# Fitting an antibody to a STAS domain

How does an antibody hold a surface that is greasy in one place and charged right next door? Nonpolar side chains gain from being covered, while charged ones pay for losing water unless they find a partner. That was the problem posed by the largely helical site on our target, a STAS domain-containing protein from Thiohalophilus sp.

The target sequence: MSVSSEQVNHGKECIIRIGDRLVYRLYREFRQAYTDCDPATELITVDLQNTRYIDSSALGMMLLLKKHARDNQRQIRMINVSDTILRAFEIVQLDTQFDISSSTTEKRQHAT

The starting antibody Fv: VH: EVQLQESGAELMKPGASVKISCKATGYLIKFFDMEWIKQRPGHSLEWIGEILPFFSETYYNEKVKGKVTFTADASSNTAYMQLSSLTSEDSAVYYCARNDKAPLYWGQGTTLTVSS VL: DIELTQSPATLSVTPGDSVSLSCRASQSVRNNLHWYQQKSHESPRLLIKYASTLESGIPSRFSGSGSGTDFTLSINSVETEDFGVYFCQQYNKYPLTFGGGTKLDIK

A model of the two together, with the target as the first chain:
């Protein structure tokens, strides 16, 4: 499955896991993953551990997620972001809009 | 560097319409919410609304329902706010602001004066 | 609409004094509360985002604290360039709203 979700922390966190590619074909699945989160959700975590490619539509999909999170008084973070994907965000300055943890940073933080 | 340049001061008659521009340099407007904010002399700041240019998605403060329209032009990297049916209560300074996690980069403001 | 009430309306101080400015929300805004400085005839300048995070390039004498409904902006050892009006702003719920402002004047 290219997009999956899991509720954790007694329904207060929704983890959305992206497969190899985040592209326009996944728009409906991605949107449904965050709109179907538990009403108690306060944090949406986008896990890009397995993601090697994004296109320009993926950038737009992240902006729609940001709008959804504000409309529903939720926060967003992105975790396990590879250097390649982080550079793509940085080129368009999208990284200034999100809390992003890189794969390198996450490795150091999870060193137990 | 990120800069927002607004169009110049406007002197208008009641009942007219005006279009204020906000030209961005140093980034692409399509990827950021653009906030529009009003400030009457001696008053606090009032949020008018926002546009996300990527999808042309707009949100308007209910207080400005039917008065304000936001547009954006990616090719000129410029956002626009149109005000219609002007009254003296529309006399204010109008700011555009790029929203990162909060409104961070602000235009210089456009002074609108509506008088008979 | 979430109402933000700032106090005091005006605060007169001597350079070198330390001050605290209050912002109270009519309902919880969690930490989605931001502070701005506006000098005469200038656009607002972001000082603090998310209640306590200092914006890049802002002097360390500025700090923010609070969560939920009660927030404070603190200025340690006020300098002459700090005089102006300070606004709080919430982005937790539409519409975005601003406080009425606190004017920081020289005594």
């Amino acid at each position: 499955m290219s997009v999956s979700s899991e509720q954790v922390n007694h329904g207060k966190e929704c983890i959305i896991r992206i497969g190899d590619r985040l592209v326009y074909r996944l728009y409906r699945e991605f949107r449904q993953a965050y709109t179907d989160c538990d009403p108690a959700t306060e944090l949406i975590t986008v896990d890009l551990q397995n993601t090697r490619y994004i296109d320009s539509s993926a950038l737009g999909m992240m902006l729609l997620l940001k709008k959804h999170a504000r409309d529903n008084q939720r926060q967003i973070r992105m975790i396990n972001v590879s250097d390649t994907i982080l550079r793509a965000f940085e080129i368009v300055q999208l990284d200034t809009q999100f809390d992003i943890s890189s794969s390198t940073t996450e490795k150091r933080q999870h060193a137990t | 560097e990120v800069q927002l340049q607004e169009s110049g001061a406007e002197l208008m008659k009641p009942g007219a319409s005006v279009k204020i521009s906000c030209k961005a340099t140093g980034y692409l407007i399509k990827f950021f919410d653009m906030e529009w904010i009003k400030q009457r002399p001696g008053h606090s700041l009032e949020w008018i609304g926002e546009i996300l240019p990527f999808f042309s998605e707009t949100y308007y403060n209910e207080k400005v329902k039917g008065k304000v329209t936001f547009t954006a032009d990616a090719s000129s990297n410029t956002a626009y706010m149109q005000l219609s049916s002007l009254t003296s209560e529309d006399s204010a300074v109008y700011y555009c602001a790029r929203n990162d996690k909060a409104p961070l980069y602000w235009g210089q403001g456009t002074t609108l004066t509506v008088s008979s | 609409d979430i109402e933000l009430t700032q106090s005091p309306a005006t605060l007169s101080v001597t350079p070198g004094d330390s001050v605290s400015l209050s912002c109270r929300a009519s309902q919880s805004v969690r930490n989605n509360l931001h502070w701005y400085q506006q000098k005469s005839h200038e656009s607002p300048r972001l000082l603090i985002k998310y209640a306590s995070t200092l914006e890049s390039g802002i002097p360390s004498r500025f700090s923010g604290s609070g969560s939920g409904t009660d927030f404070t902006l603190s200025i340690n050892s006020v300098e002459t360039e700090d005089f102006g009006v300070y606004f709080c702003q919430q982005y937790n719920k539409y519409p975005l709203t601003f406080g009425g402002g606190t004017k920081l004047d020289i005594k």

All structures and binding effects here were computed, and none was measured. Numbering runs sequentially along each chain rather than by an antibody scheme. Antibody residues carry VH or VL, and the others belong to the target.

At the start, CDR-H1 and CDR-H2 covered the target's Leu59, Gly60, Leu63, Leu64 and Val92. Nearby, target Arg70 formed salt bridges with VH Asp33 and VH Glu50 and hydrogen bonds with VL Tyr91 and VL Tyr94. CDR-H3 reached Lys66 and the stretch from Gln93 to Asp99. Each candidate carried one swap and was compared with the reference, the best design up to that point.

## VH L52I

With VH L52I, predicted affinity stayed about level. This CDR-H2 leucine had rested against target Leu63, whereas isoleucine leaned on Lys67, and VH Phe31 also lost touch with Leu63. Lysine's long hydrocarbon stem may have offered a comparable nonpolar surface. The starting design remained the reference.

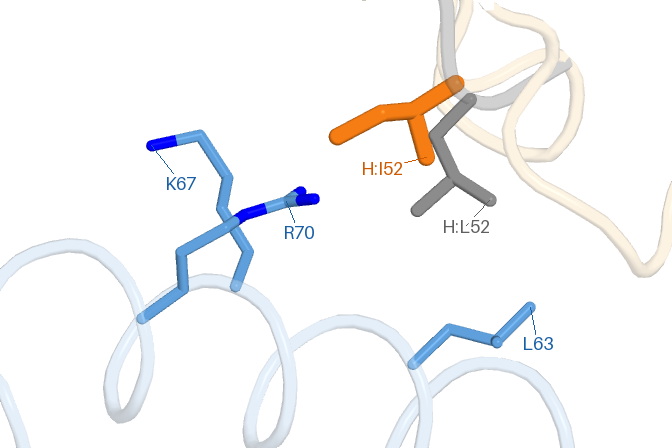
VH L52I near target Leu63, Lys67 and Arg70, with the old side chain gray, the new one orange and target residues blue. In every panel, a dashed line is a polar contact in that particular model; a bond that most other predictions lack is treated as absent in the text.

## VH E35D

Shortening VH Glu35 to aspartate lowered predicted affinity. The glutamate, in CDR-H1, had made no lasting contact with the target, and the candidate could not be placed reliably, so contacts did not explain the result. Perhaps the longer side chain supported the surrounding loops.

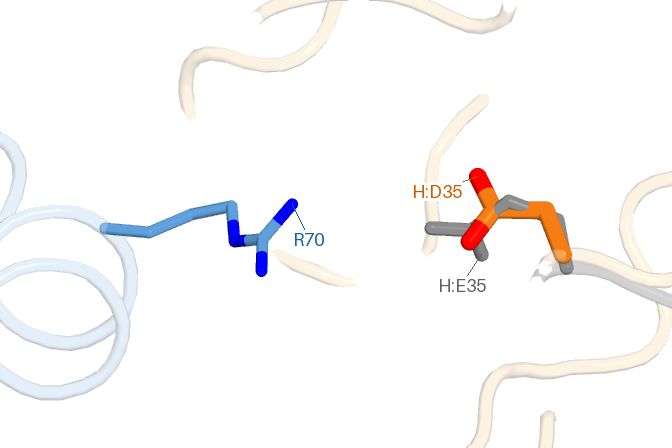
VH E35D, shown with target Arg70.

## VH F54L

Predicted affinity fell with VH F54L. The CDR-H2 phenylalanine had lain against target Gly60, where the absence of a side chain leaves the helix surface open. Branched leucine may have fitted that spot less well, although its binding geometry was too uncertain to tell.

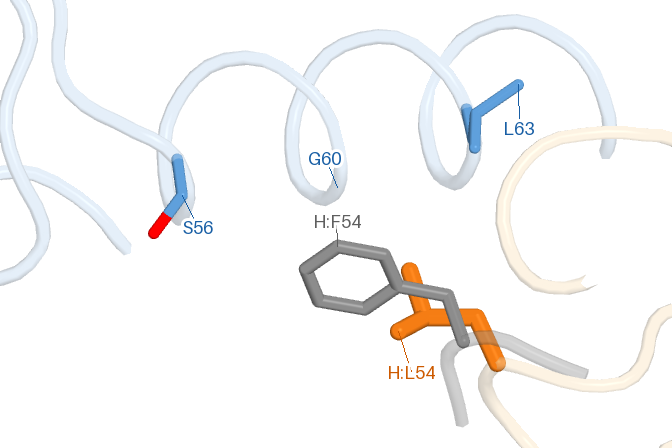
VH F54L beside target Ser56, Gly60 and Leu63.

## VH R98T

The swap VH R98T brought a large fall in predicted affinity. This arginine, at the base of CDR-H3, had hydrogen-bonded to target Gln93, and the candidate gave no trustworthy complex. Threonine was probably too short to make that bond, and the loop may also have lost support.

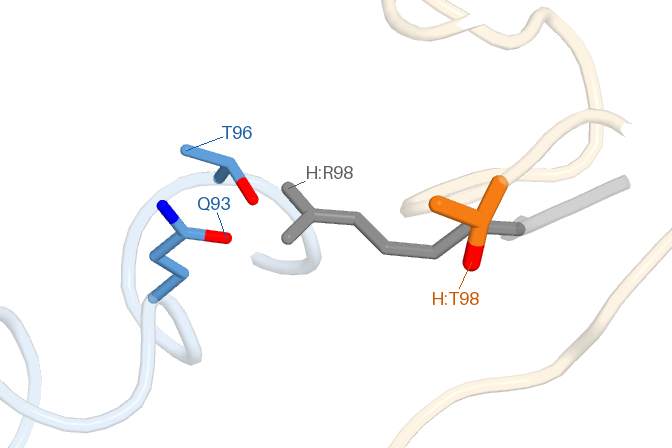
VH R98T with target Gln93 and Thr96.

## VH D100Y

Tyrosine in place of VH Asp100 sent predicted affinity sharply down. In CDR-H3, the aspartate had nestled against target Thr96 and hydrogen-bonded to it, while its backbone bonded to Lys66. No dependable arrangement emerged for the candidate. A bulky ring plausibly could not stand in for a compact polar group.

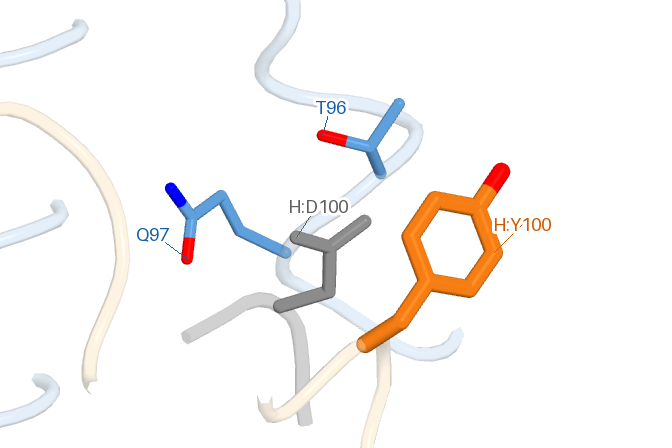
VH D100Y next to target Thr96 and Gln97.

## VH F31R

For VH F31R, predicted affinity dropped steeply. The CDR-H1 phenylalanine had touched target Leu59, Leu63 and Val92, with a backbone hydrogen bond to Gln97. The candidate's placement was uncertain, but arginine would have brought a charge into nonpolar surroundings, a likely penalty. The reference was still the starting design.

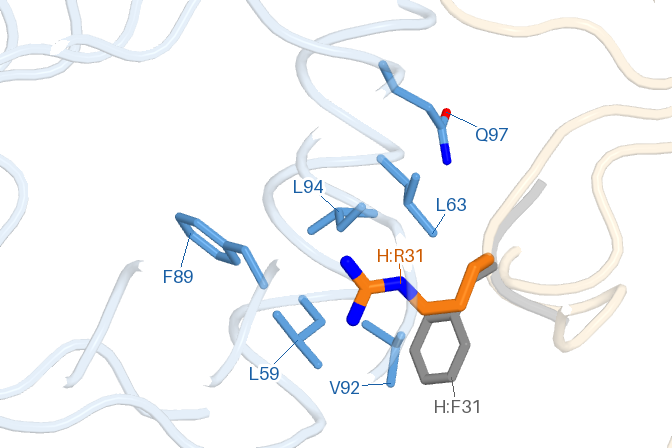
VH F31R laid onto the earlier design's pose, with target Leu59, Leu63, Phe89, Val92, Leu94 and Gln97.

## VH L52V

Trimming VH Leu52 to valine left predicted affinity essentially unchanged. Valine gave up target Leu63 and only grazed Arg70. VH Phe31 lost Leu59 and Leu63, but VH Phe55 shifted from Gly60 to Leu63, and target Lys67 gained a salt bridge from VH Glu57 and a hydrogen bond from VH Tyr59. These changes seemed to cancel, and leucine stayed.

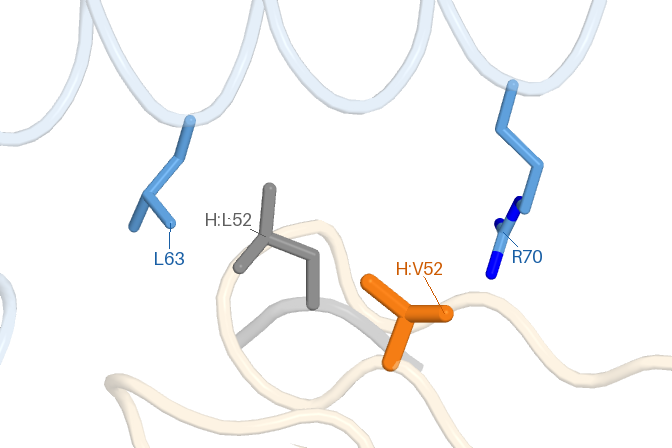
VH L52V with target Leu63 and Arg70.

## VL N92L

Predicted affinity rose with VL N92L. The CDR-L3 asparagine had only brushed target Arg70 and Gln73, whereas leucine settled against Gln73, presumably covering the hydrocarbon part of that loop residue.

The heavy chain adjusted too. VH Phe55 gained Leu63 and Lys67, and VH Glu57 formed a salt bridge with Lys67, while VH Leu52 lost Leu63 and VH Phe31 lost Leu59 and Leu63. The benefit therefore may not have been purely local. This candidate became the reference.

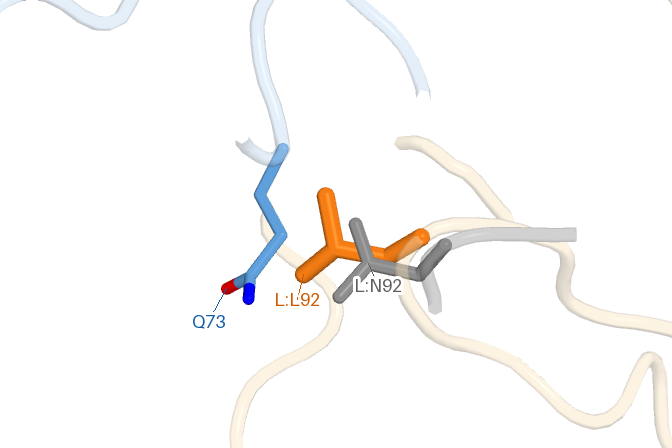
VL N92L beside target Gln73.

## VL L92D

Changing the new VL Leu92 to aspartate made predicted affinity fall. Aspartate scarcely reached target Gln73, and VL Arg30 lost its packing and salt bridge with target Glu42. Taken with asparagine, this suggested that a nonpolar side chain suited the position better than a short polar one. Leucine was kept.

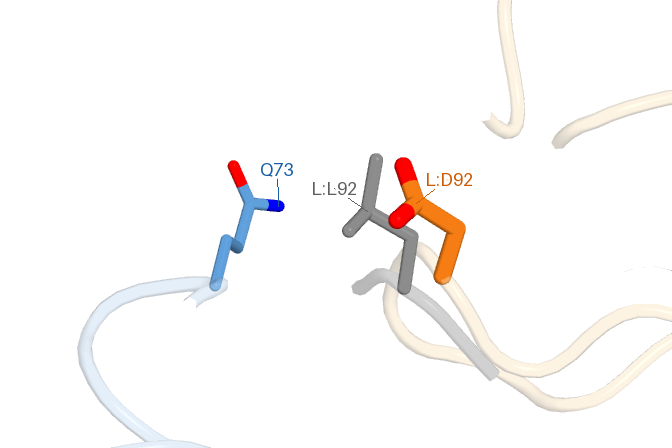
VL L92D beside target Gln73.

## VH D100G

Removing the side chain through VH D100G reduced predicted affinity. Glycine kept the backbone bond to target Lys66 but lost aspartate's hydrogen bond and packing with Thr96. VH Lys101 gained a backbone-to-backbone bond with Thr96, while VL Arg30 lost its salt bridge to Glu42. Backbone contacts apparently could not replace what aspartate supplied.

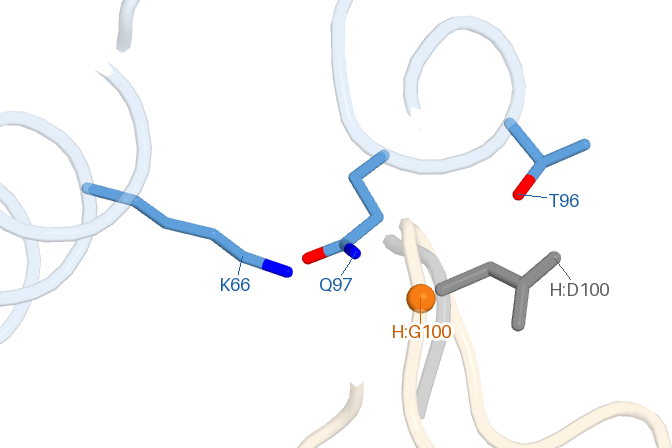
VH D100G with target Lys66, Thr96 and Gln97.

## VL Y94R

With VL Y94R, predicted affinity rose by a large margin. The CDR-L3 tyrosine had lain against target Arg70 and hydrogen-bonded to it. Arginine gave up those contacts and formed a salt bridge with the neighboring Asp71.

Notice that this also put two positive charges close together. A reasonable reading was that the new pairing outweighed the repulsion, perhaps because VH Asp33 and VH Glu50 already offset the charge on Arg70. The candidate, carrying VL Leu92 and VL Arg94, became the reference.

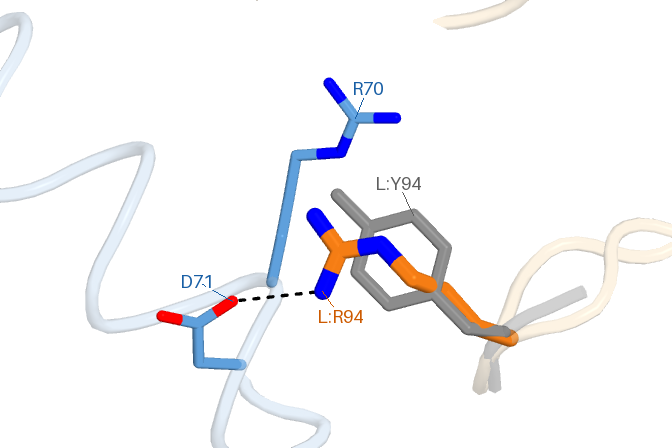
VL Y94R facing target Arg70 and Asp71.

## VH F31Y

Adding a hydroxyl through VH F31Y made little difference to predicted affinity. In this reference the phenylalanine again touched target Leu59. Tyrosine lost that contact but preserved the backbone bond to Gln97. Unlike arginine, it kept an uncharged aromatic ring, which may have been enough. Phenylalanine was retained.

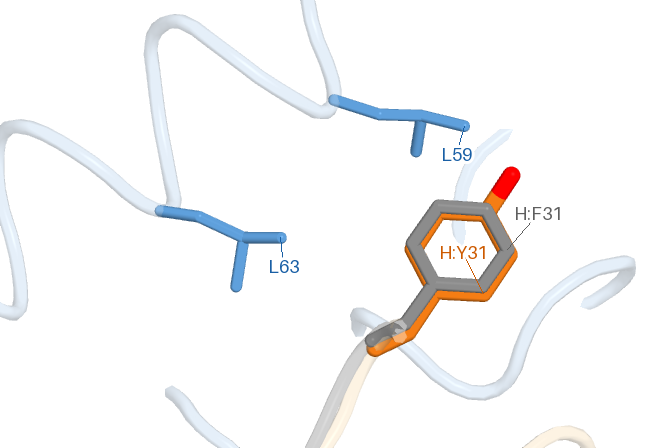
VH F31Y near target Leu59 and Leu63.

## VH D100L

Predicted affinity declined when VH Asp100 became leucine. The bonds to target Lys66 and Thr96 disappeared, leaving only glancing contact with Thr96 and Gln97, and VL Tyr50 came away from Gln75. Tyrosine, glycine and leucine had all fallen short here, which pointed to a need for compact hydrogen-bonding chemistry rather than size alone.

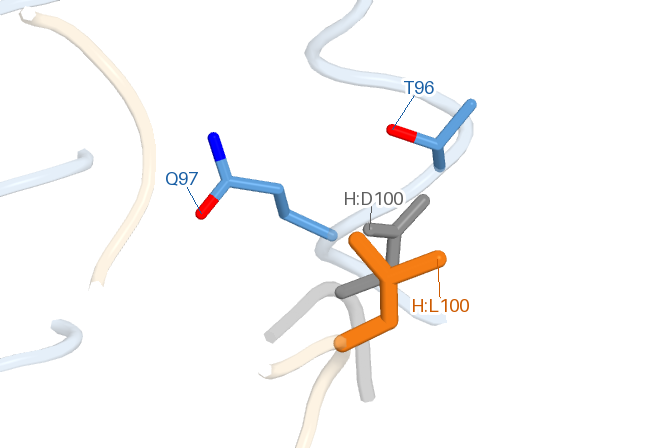
VH D100L with target Thr96 and Gln97.

## VL K93I

The swap VL K93I held predicted affinity roughly steady. Lysine and isoleucine both rested on target Gln73, suggesting that this CDR-L3 contact did not depend on charge. VL Arg94 gained packing against target Arg70, while VL Tyr91 lost its hydrogen bond to it. The reference kept lysine.

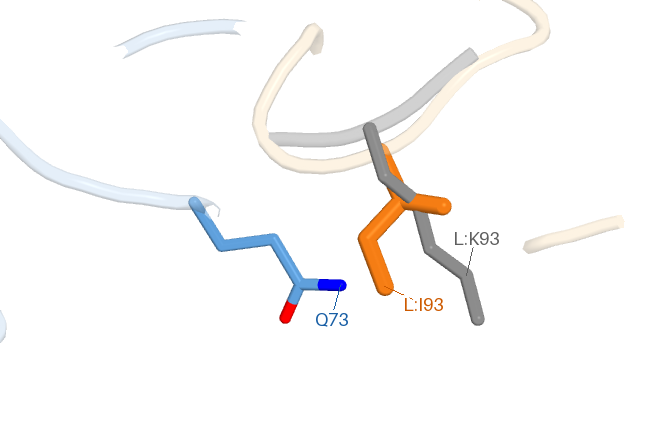
VL K93I against target Gln73.

## VL Y50D

Predicted affinity hardly moved with VL Y50D. The CDR-L2 tyrosine had leaned on target Gln75, whereas aspartate sat near the like charge of Asp99. In possible compensation, VH Lys101 regained a salt bridge with Asp99, and VL Asn32 hydrogen-bonded to Gln75. The swap was not carried forward.

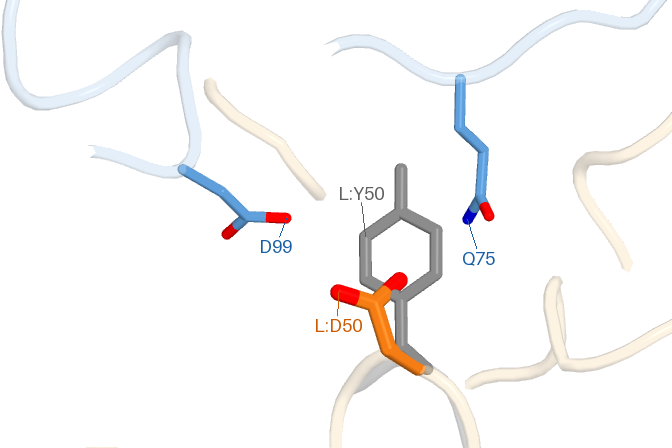
VL Y50D with target Gln75 and Asp99.

## VH F54M

Methionine at VH 54, the swap F54M, gave about the same predicted affinity. Phenylalanine by now covered target Gly60 and Leu63, and methionine held only Leu63. Its flexible, unbranched chain may have adapted where leucine could not, although leucine had been tried on an earlier reference. Phenylalanine stayed.

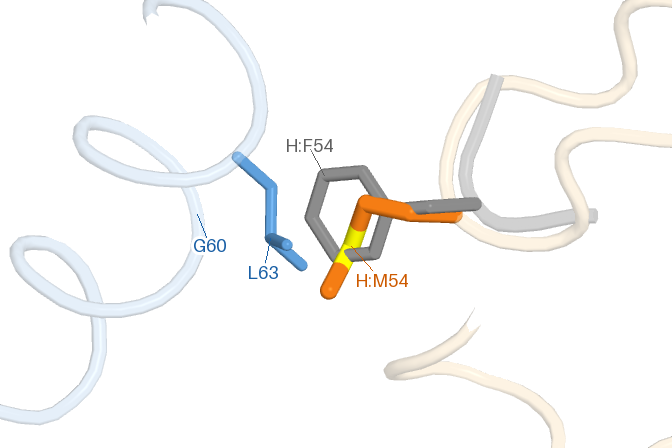
VH F54M beside target Gly60 and Leu63.

## What the target wanted

The best design carried VL N92L and VL Y94R. Its predicted affinity was far above that of the start, and its interface was modelled with confidence.

The final sequence: VH: EVQLQESGAELMKPGASVKISCKATGYLIKFFDMEWIKQRPGHSLEWIGEILPFFSETYYNEKVKGKVTFTADASSNTAYMQLSSLTSEDSAVYYCARNDKAPLYWGQGTTLTVSS VL: DIELTQSPATLSVTPGDSVSLSCRASQSVRNNLHWYQQKSHESPRLLIKYASTLESGIPSRFSGSGSGTDFTLSINSVETEDFGVYFCQQYLKRPLTFGGGTKLDIK

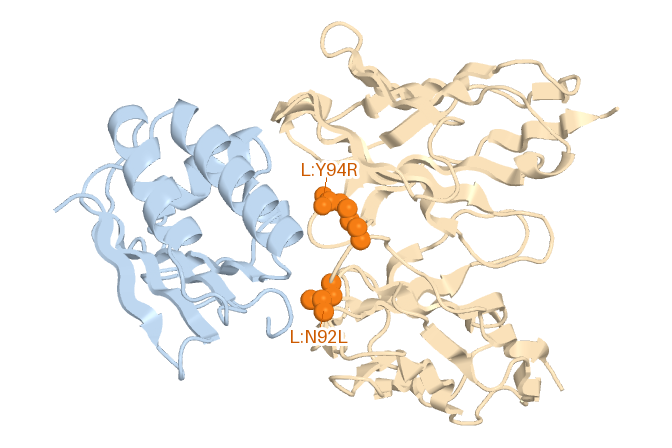
The whole final complex, with the target pale blue, the antibody pale orange and the side chains that differ from the start as orange spheres.

So what should we take away? Over the target's nonpolar helix face, the predictions favored an aromatic ring at VH 31 and phenylalanine or methionine at VH 54, while VH 52 accepted leucine, isoleucine or valine. Along the polar stretch, they favored VH Arg98 for target Gln93 and VH Asp100 for Lys66 and Thr96. VH Asp33, VH Glu50 and VL Tyr91 met target Arg70 in both the starting and final designs, but were never varied.

The predicted gains came from CDR-L3, with a nonpolar side chain at VL 92 against target Gln73 and, above all, arginine at VL 94 paired with Asp71. VL 50 and VL 93 each tolerated the one alternative tried.

The predictions argued against arginine at VH 31, leucine at VH 54, aspartate at VL 92, shortening VH Glu35 or VH Arg98, and trading VH Asp100 for glycine or a bulkier, greasier residue. Overall, they favored keeping the nonpolar patch covered, preserving the CDR-H3 hydrogen bonds and giving target Asp71 a positive partner.